Q: The target is a bacterial OmpR/PhoB-type domain-containing protein, with the sequence: MNYKGPAVDVEETTGRLWRFSDYEFDELRRELRTKGKPVELESKPLEILLQLLLHAGEVVTKEELLESVWPDVMVVDGSLATAVSKLRKAMGDEDHPAVVTVPRVGYRLAVPVYCKSVAALPARN

The starting antibody Fv, numbered sequentially along each chain, is: VH: EVQLVESGGGLVQPGGSLRLSCAASGYTFSYDLMNWVRQAPGKGLEWVGDILINKGNTNYNQNFKDRFTISRDKSKNTAYLQMNSLRAEDTAVYYCAREPLNSPGNPSFLYWGQGTLVTVSS VL: DIQMTQSPSSLSASVGDRVTITCRASESVYYDGINYLNWFQQKPGKAPKLLIYSGSNLESGVPSRFSGSGSGTDFTLTISSLQPEDFATYYCHQTGFDGTAFGQGTKVEIK

Computed backbone of the complex, before any changes:
């Protein structure tokens, strides 16, 4: 299968709405919702979730997550593990079926993910 | 059928270099760690390092990090072990072993190559 | 780095004996409900063969006289009735959070 859809230069004027399991993630607002209700979550766990969504089904390495989420800081793996734990708790991912640890390597979002571009059109009439 | 074949071993003098290859066949999944494991004559198994085939990230046993480099050619489904500044104690059979990154509860390290002998002697 | 210590380093046994080999990890290898601990058998001139994965799961085709037990840091491989083909070297192996390592090996020899 070689279809990737049209190449679209999607920048600040559009966001992506991500759906997986019973969750929706609004990329522009950095908001996670389940069954219409907001989920409280700190910014670092939310950034981790975005990276996992961007690479859904693939392993995202610890190094990639550290560079993306903590770009200018020396952090130990404990910081990443703590943020992933908070993400899992917020998602009710108690047995880790959605956010899977891959020892020595990183993490993977192991559920089907759907995404669409959502125009951020706040009334350009 | 999954198969791993190491090659590139041989006799080399101390201070020399060799590059070993581990060619994989019989599967198309690219989300594997390929591991290098060595065994000196009469000794136990020693992990050298690994590489994530699809992304190229590596992990090393610290004893080897300065002298050994692991790389891959994803198009050939092949991992490499570049060994530099070889010493007599690096004499060993070098194996590669596949570690799939699918389900955590499934077996890994089921598939090993036959090994390739590296002899470092003057 | 997690260090793996096997005991004993070697043992002599007769056909029919019960053999027990222990493996201790310097840190827990238990993550997300799984013990990341394997047991291998190796005969001279051959690559290692997987016997037990996830601490206690018997690999397909491995005789039921082999069993693995333990959790966290302490693991045991048991051969309930040693057979002639079981004289080999056995290794524990962990794929823990920050690295991977093998135990030193346990050579099982005929008495």
């Amino acid at each position: 299968m070689n279809y990737k859809g049209p190449a679209v230069d999607v920048e600040e004027t559009t966001g992506r709405l991500w759906r997986f399991s019973d969750y929706e993630f609004d990329e522009l607002r950095r908001e996670l919702r389940t069954k219409g209700k907001p989920v409280e979550l700190e910014s670092k766990p939310l950034e981790i979730l975005l990276q996992l969504l961007l690479h859904a089904g693939e392993v995202v390495t610890k190094e990639e997550l550290l560079e993306s989420v903590w770009p200018d800081v020396m952090v130990v793996d404990g910081s990443l593990a703590t943020a992933v734990s908070k993400l899992r708790k917020a998602m009710g991912d108690e047995d880790h079926p959605a956010v899977v640890t891959v020892p020595r390597v990183g993490y993977r979002l192991a559920v089907p993910v759907y995404c669409k571009s959502v125009a951020a059109l706040p009334a350009r009439n | 059928e999954v198969q791993l074949v190491e090659s590139g071993g041989g006799l080399v003098q101390p201070g020399g270099s060799l590059r070993l290859s581990c060619a994989a066949s019989g599967y198309t999944f690219s989300y594997d760690l390929m591991n290098w494991v060595r065994q000196a004559p009469g000794k136990g198994l020693e992990w050298v390092g690994d590489i994530l085939i699809n992304k190229g990230n590596t992990n090393y046993n610290q004893n080897f990090k300065d002298r050994f480099t692991i790389s891959r050619d994803k198009s050939k489904n092949t991992a490499y072990l570049q060994m530099n500044s070889l010493r007599a104690e690096d004499t060993a059979v070098y194996y590669c072993a596949r570690e799939p990154l699918n389900s955590p509860g499934n077996p890994s390290f089921l598939y090993w190559g036959q090994g390739t002998l590296v002899t470092v002697s003057s | 780095d997690i260090q793996m210590t096997q005991s004993p380093s070697s043992l002599s046994a007769s056909v029919g004996d019960r053999v027990t080999i222990t493996c201790r990890a310097s840190e827990s290898v238990y993550y997300d409900g799984i013990n990341y601990l394997n047991w291998f058998q190796q005969k001279p001139g051959k690559a290692p063969k997987l016997l037990i994965y996830s601490g206690s799961n018997l690999e397909s085709g491995v005789p039921s006289r082999f069993s693995g037990s333990g959790s966290g840091t302490d693991f045991t491989l048991t051969i309930s009735s040693l057979q002639p083909e079981d004289f080999a070297t056995y290794y524990c192996h962990q794929t823990g959070f920050d690295g991977t390592a093998f135990g030193q090996g346990t050579k099982v020899e005929i008495k």

A: Every structure and change in binding described here is a computed prediction, not a measurement.

Q: Suppose heavy Leu52 to Asp and heavy Leu101 to Met are introduced together. What happens to binding?

A: It is predicted to weaken sharply, so the starting design remains the reference. Leu52 in CDR-H2 grazes target Thr61 and Val105, while Leu101 in CDR-H3 rests against target Val102 and Val105. The variant cannot be placed reliably. A charge beside these valines may be costly, but neither swap is isolated.

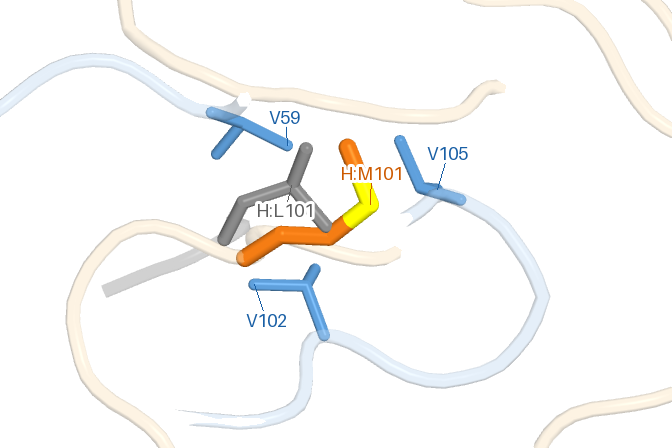
Heavy Leu101 to Met near target Val59, Val102 and Val105, with the old side chain gray, the new one orange and target residues blue. The close-ups each come from a single predicted structure, whose polar contacts are dashed; the text follows the consensus of the predictions, so the two can differ.

Q: After light Tyr36 to Glu, does the binder attach better?

A: No, it is predicted to attach less well. This CDR-L1 tyrosine lies against target Pro103, and with glutamate no dependable pose emerges. Aromatic rings pair well with proline, and a carboxylate is probably a poor substitute.

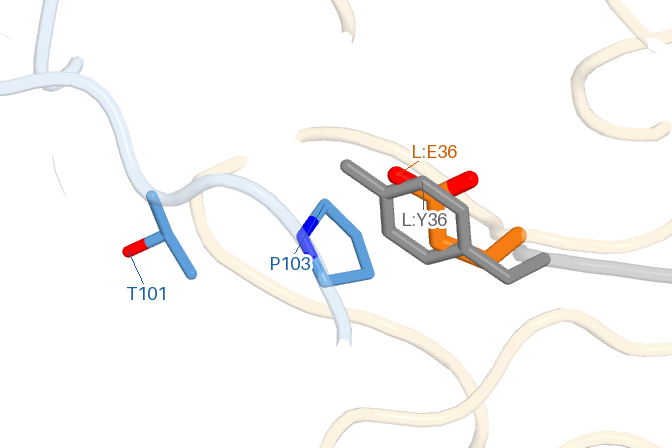
Light Tyr36 to Glu, with target Thr101 and Pro103.

Q: Are light Tyr36 to Trp and light Phe97 to Leu likely to make the binder stickier?

A: Yes, likely stickier, and this becomes the reference. Tryptophan keeps a ring against target Pro103. Leu97 in CDR-L3 preserves the backbone hydrogen bond to target Arg104 and adds contact with target Thr101. Nearby, light Thr95 now touches Pro103 and hydrogen-bonds to Arg104, and light Gly96 bonds to that arginine's backbone. The fit seems closer, though neither swap can take the credit alone.

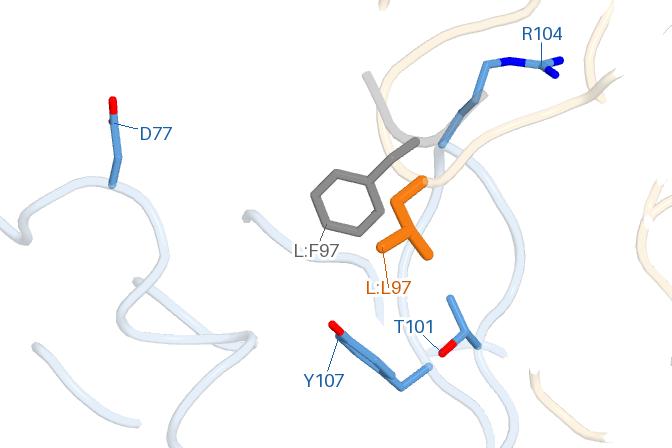
Light Phe97 to Leu, with target Asp77, Thr101, Arg104 and Tyr107.

Q: Is the heavy Leu33 to Gly variant stronger or weaker than the reference?

A: Much weaker, by prediction. Leu33 in CDR-H1 makes a hydrophobic contact with target Val105. Glycine has no side chain to supply it, which may be why the variant finds no convincing placement.

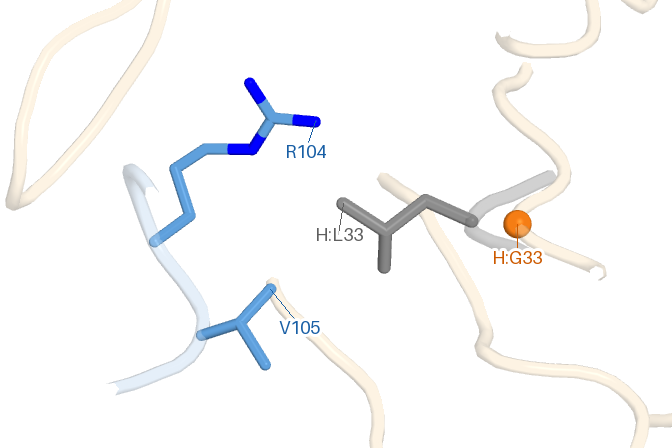
Heavy Leu33 to Gly, laid onto the reference pose, with target Arg104 and Val105.

Q: Is heavy Asn57 to Leu affinity-enhancing, affinity-reducing or neutral?

A: About neutral in the predictions, so the reference stands. Asn57 in CDR-H2 only brushes target Glu63, and leucine only brushes target Thr61. Heavy Lys55 stops packing against target Glu64, with little apparent cost.

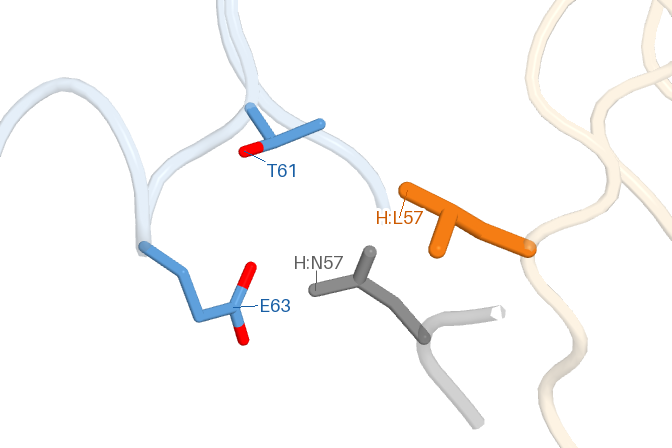
Heavy Asn57 to Leu, with target Thr61 and Glu63.

Q: Suppose heavy Leu33 to Lys is introduced. What follows?

A: Binding would probably weaken greatly. Leucine's contact with target Val105 gives way to an uncertain pose. Lysine likely suits that nonpolar spot poorly and brings positive charge near target Arg104.

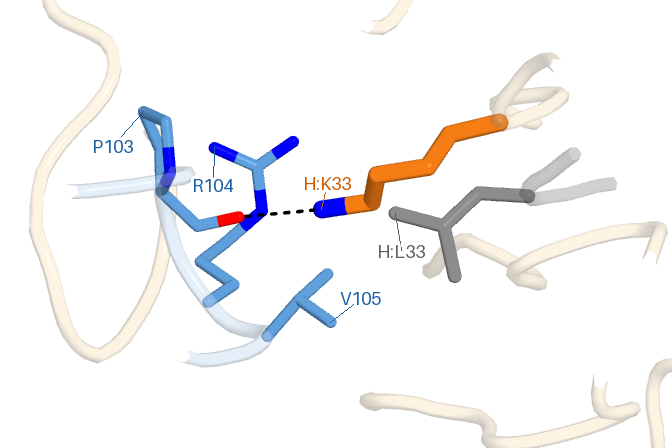
Heavy Leu33 to Lys, with target Pro103, Arg104 and Val105.

Q: Does heavy Leu33 to Tyr help the binder attach?

A: No, predicted attachment is far poorer, again without a trustworthy pose. Since glycine, lysine and tyrosine all fare badly, the spot beside target Val105 seems to need both leucine's moderate size and its nonpolar character.

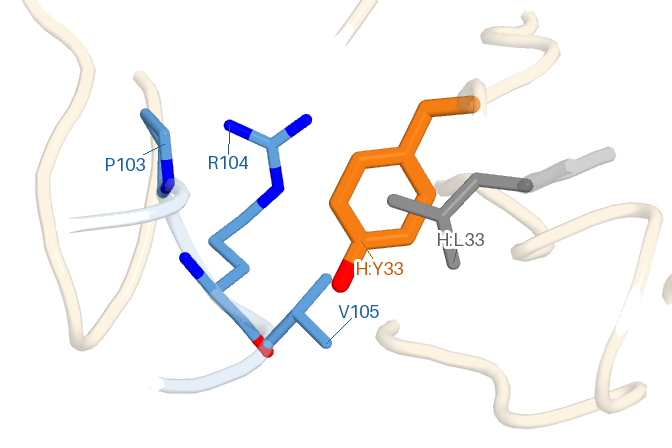
Heavy Leu33 to Tyr, with target Pro103, Arg104 and Val105.

Q: Is heavy Asn57 to Asp likely to make it stickier?

A: No, likely about unchanged, and the swap is not kept. A glancing contact with target Glu63 becomes a meeting of like charges. Tolerance of both aspartate and leucine suggests this position contributes little.

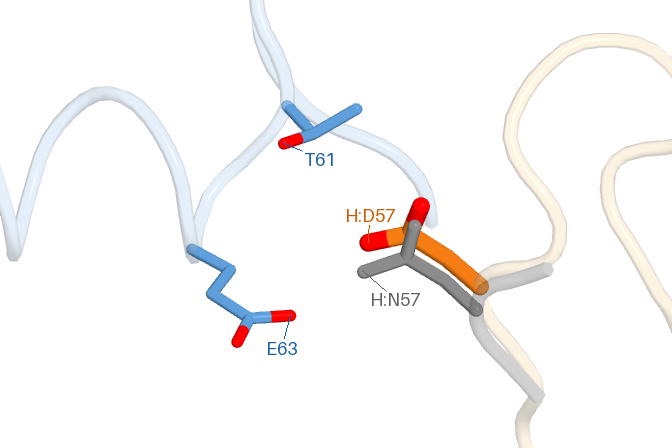
Heavy Asn57 to Asp, with target Thr61 and Glu63.

Q: Do light Gly96 to Asn and light Thr100 to Glu give a stronger binder or a weaker one?

A: A weaker one is predicted. In CDR-L3, Asn96 retains glycine's backbone bond to target Arg104, while Glu100 lies against that arginine as threonine does and adds a salt bridge. Heavy Asn59 also gains a hydrogen bond to target Lys62. These contacts don't explain the decline. Perhaps the loop needs glycine's flexibility, or another acid crowds heavy Asp50 and Glu99, which already pair with Arg104.

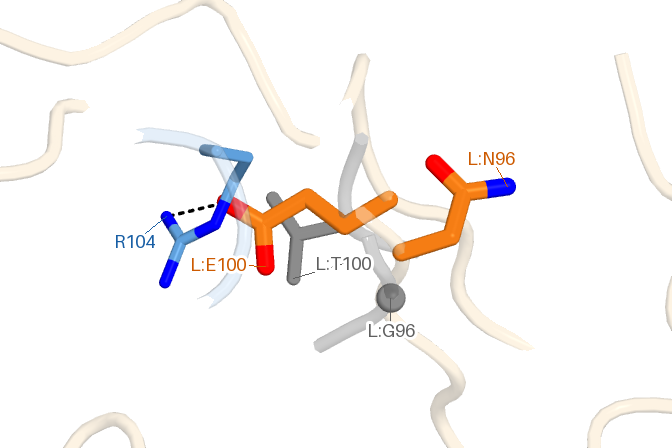
Light Gly96 to Asn and light Thr100 to Glu, with target Arg104.

Q: How would you categorise heavy Leu101 to Tyr with light Thr95 to Trp?

A: Affinity-reducing, as modelled. In the reference, Leu101 meets target Val102, and Thr95 touches target Pro103 and hydrogen-bonds to target Arg104. The variant has no reliable pose. Either large ring might overfill its space.

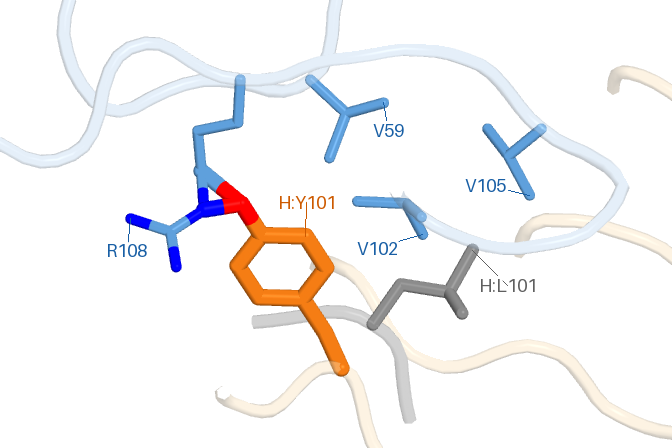
Heavy Leu101 to Tyr, with target Val59, Val102, Val105 and Arg108.

Q: Suppose light Asp98 to His and light Thr100 to Tyr go in. What happens?

A: Binding would probably fall steeply. Asp98 in CDR-L3 forms a salt bridge with target Lys62, and Thr100 sits against target Arg104. The variant's placement is uncertain, and lost charge pairing, added bulk or both could be responsible.

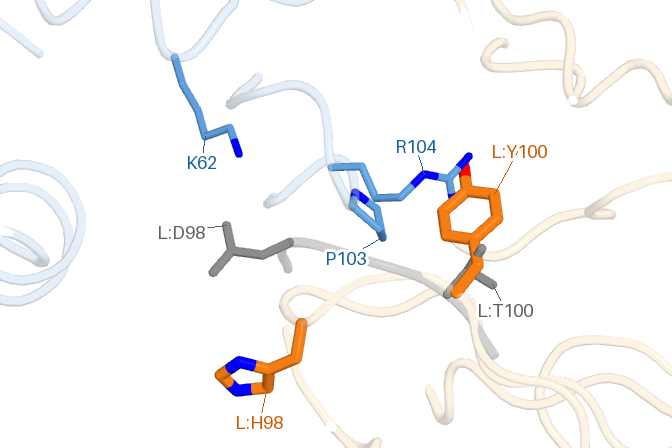
Light Asp98 to His and light Thr100 to Tyr, laid onto the reference pose, with target Lys62, Pro103 and Arg104.

Q: Does the binder attach better after heavy Phe109 to Ile?

A: No, it is expected to attach about as before, so phenylalanine stays. This CDR-H3 residue just skims target Arg104, and isoleucine makes no lasting contact. Light Gly96 loses its backbone bond to Arg104, apparently at little cost.

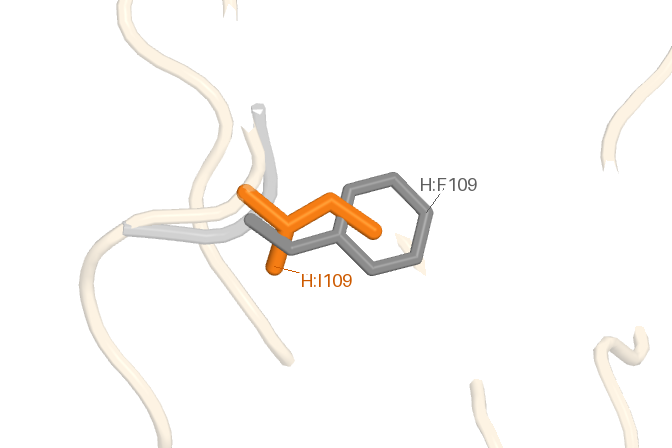
Heavy Phe109 to Ile, with the reference binder laid onto the new pose and no target residue close enough to draw.

Q: Is heavy Tyr31 to Glu likely to make it stickier?

A: Yes, likely stickier, making this the new reference. Like tyrosine, glutamate at this CDR-H1 position rests on target Val59 and hydrogen-bonds to its backbone, so the ring seems dispensable. Yet it also approaches the like-charged target Glu58, and light Gly96 loses its backbone bond to target Arg104. The contacts leave the gain unexplained.

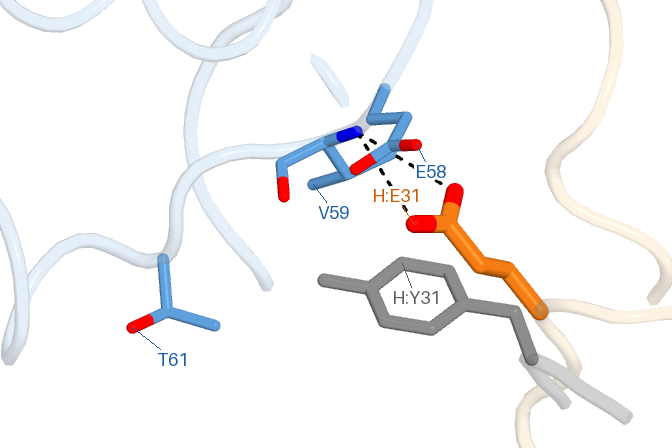
Heavy Tyr31 to Glu, with target Glu58, Val59 and Thr61.

Q: Which describes the heavy Asn35 to Gln variant, stronger or weaker?

A: Weaker, by prediction. Asn35 in CDR-H1 hydrogen-bonds to target Arg104, whereas glutamine hardly reaches it. Heavy Glu31 and Lys55 also lose their bonds to the backbone of target Val59. The longer side chain seems to shift the interface, and new contacts, including heavy Leu33 with Arg104 and heavy Leu101 with target Val105, do not compensate.

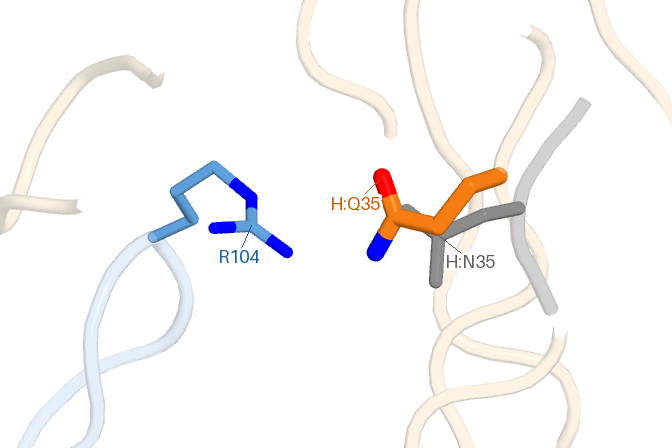
Heavy Asn35 to Gln, with target Arg104.

Q: Is heavy Asn106 to Pro enhancing, reducing or neutral?

A: Roughly neutral for predicted affinity, and it is not adopted. Neither residue at this CDR-H3 position keeps in touch with the target. Heavy Leu52 gains contact with target Val105 while heavy Pro104 loses target Val100, possibly an even trade.

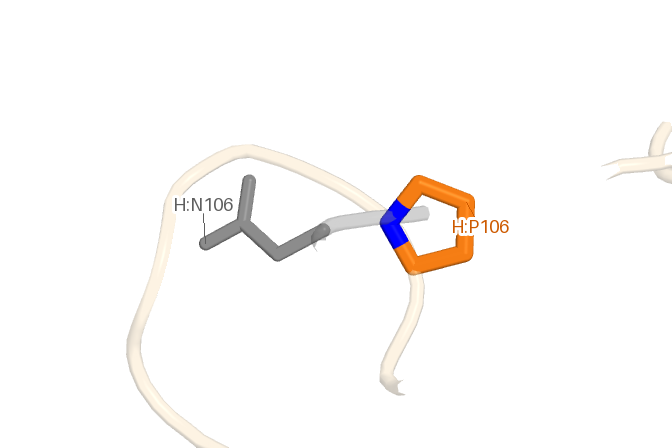
Heavy Asn106 to Pro, with no target residue close enough to draw.

Q: Suppose light Thr100 to Tyr is introduced alone. What happens?

A: Binding would probably weaken. Tyrosine still lies against target Arg104, as threonine does, but light Tyr31 loses contact with target Pro103. The ring may push the light chain out of place. The earlier pairing with light Asp98 to His fares worse still, hinting that Asp98 matters too, although that trial has a different reference.

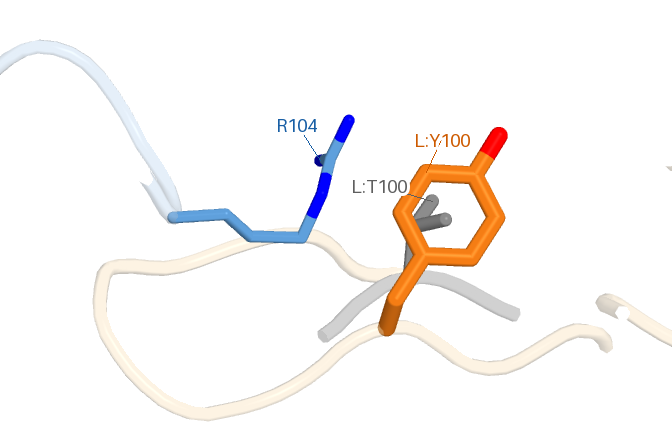
Light Thr100 to Tyr, with target Arg104.

Q: After heavy Ile53 to Thr, does the binder attach better?

A: Yes, it is predicted to attach better, and this becomes the reference. Neither side chain at this CDR-H2 position makes steady contact with the target. The like-charge approach between heavy Glu31 and target Glu58 disappears, so the benefit may be indirect.

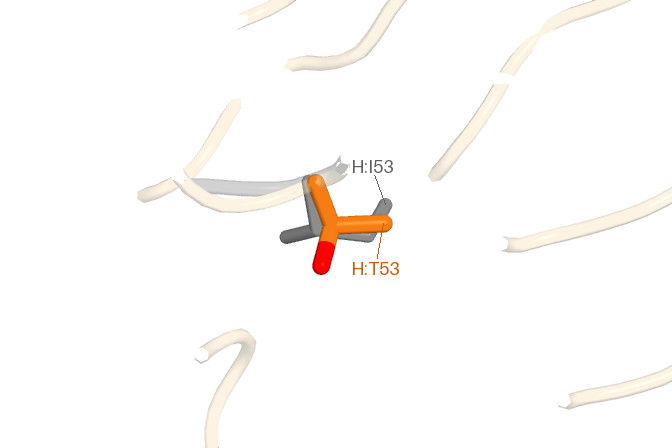
Heavy Ile53 to Thr, with no target residue close enough to draw.

Q: Which design is best overall?

A: That last one, which is predicted to bind far better than the start and has a confidently modelled interface. It carries light Tyr36 to Trp, light Phe97 to Leu, heavy Tyr31 to Glu and heavy Ile53 to Thr.

Its sequence is: VH: EVQLVESGGGLVQPGGSLRLSCAASGYTFSEDLMNWVRQAPGKGLEWVGDILTNKGNTNYNQNFKDRFTISRDKSKNTAYLQMNSLRAEDTAVYYCAREPLNSPGNPSFLYWGQGTLVTVSS VL: DIQMTQSPSSLSASVGDRVTITCRASESVYYDGINWLNWFQQKPGKAPKLLIYSGSNLESGVPSRFSGSGSGTDFTLTISSLQPEDFATYYCHQTGLDGTAFGQGTKVEIK

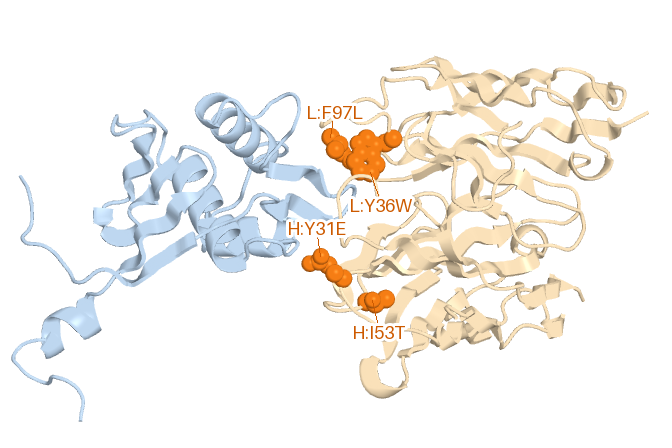
The final complex, with the target pale blue, the binder pale orange and side chains that differ from the start as orange spheres.

Q: What does this target want from a binder?

A: The predictions favor a close fit around target Val100 to Val105, centred on Arg104. That arginine pairs with the acids heavy Asp50 and Glu99, hydrogen-bonds to the short amide of heavy Asn35 and the backbone of light Leu97, and rests against heavy Trp47 and the small light Thr100. Target Pro103 favors an aromatic ring at light 36, while target Val105 and Val102 suit the leucines at heavy 33 and 101.

Around this core, the models pair light Asp32 with target Arg88, light Asp98 with target Lys62, and heavy Lys55 with target Glu64. They also favor glutamate at heavy 31, bonded to the backbone of target Val59, and threonine at heavy 53. Heavy 57, 106 and 109 tolerate the swaps tried.

The predictions argue against removing, charging or enlarging the side chain at heavy 33, lengthening heavy 35, putting an acid at light 36, or adding a bulky ring at light 100. Even an extra salt bridge to Arg104 does not guarantee better predicted binding.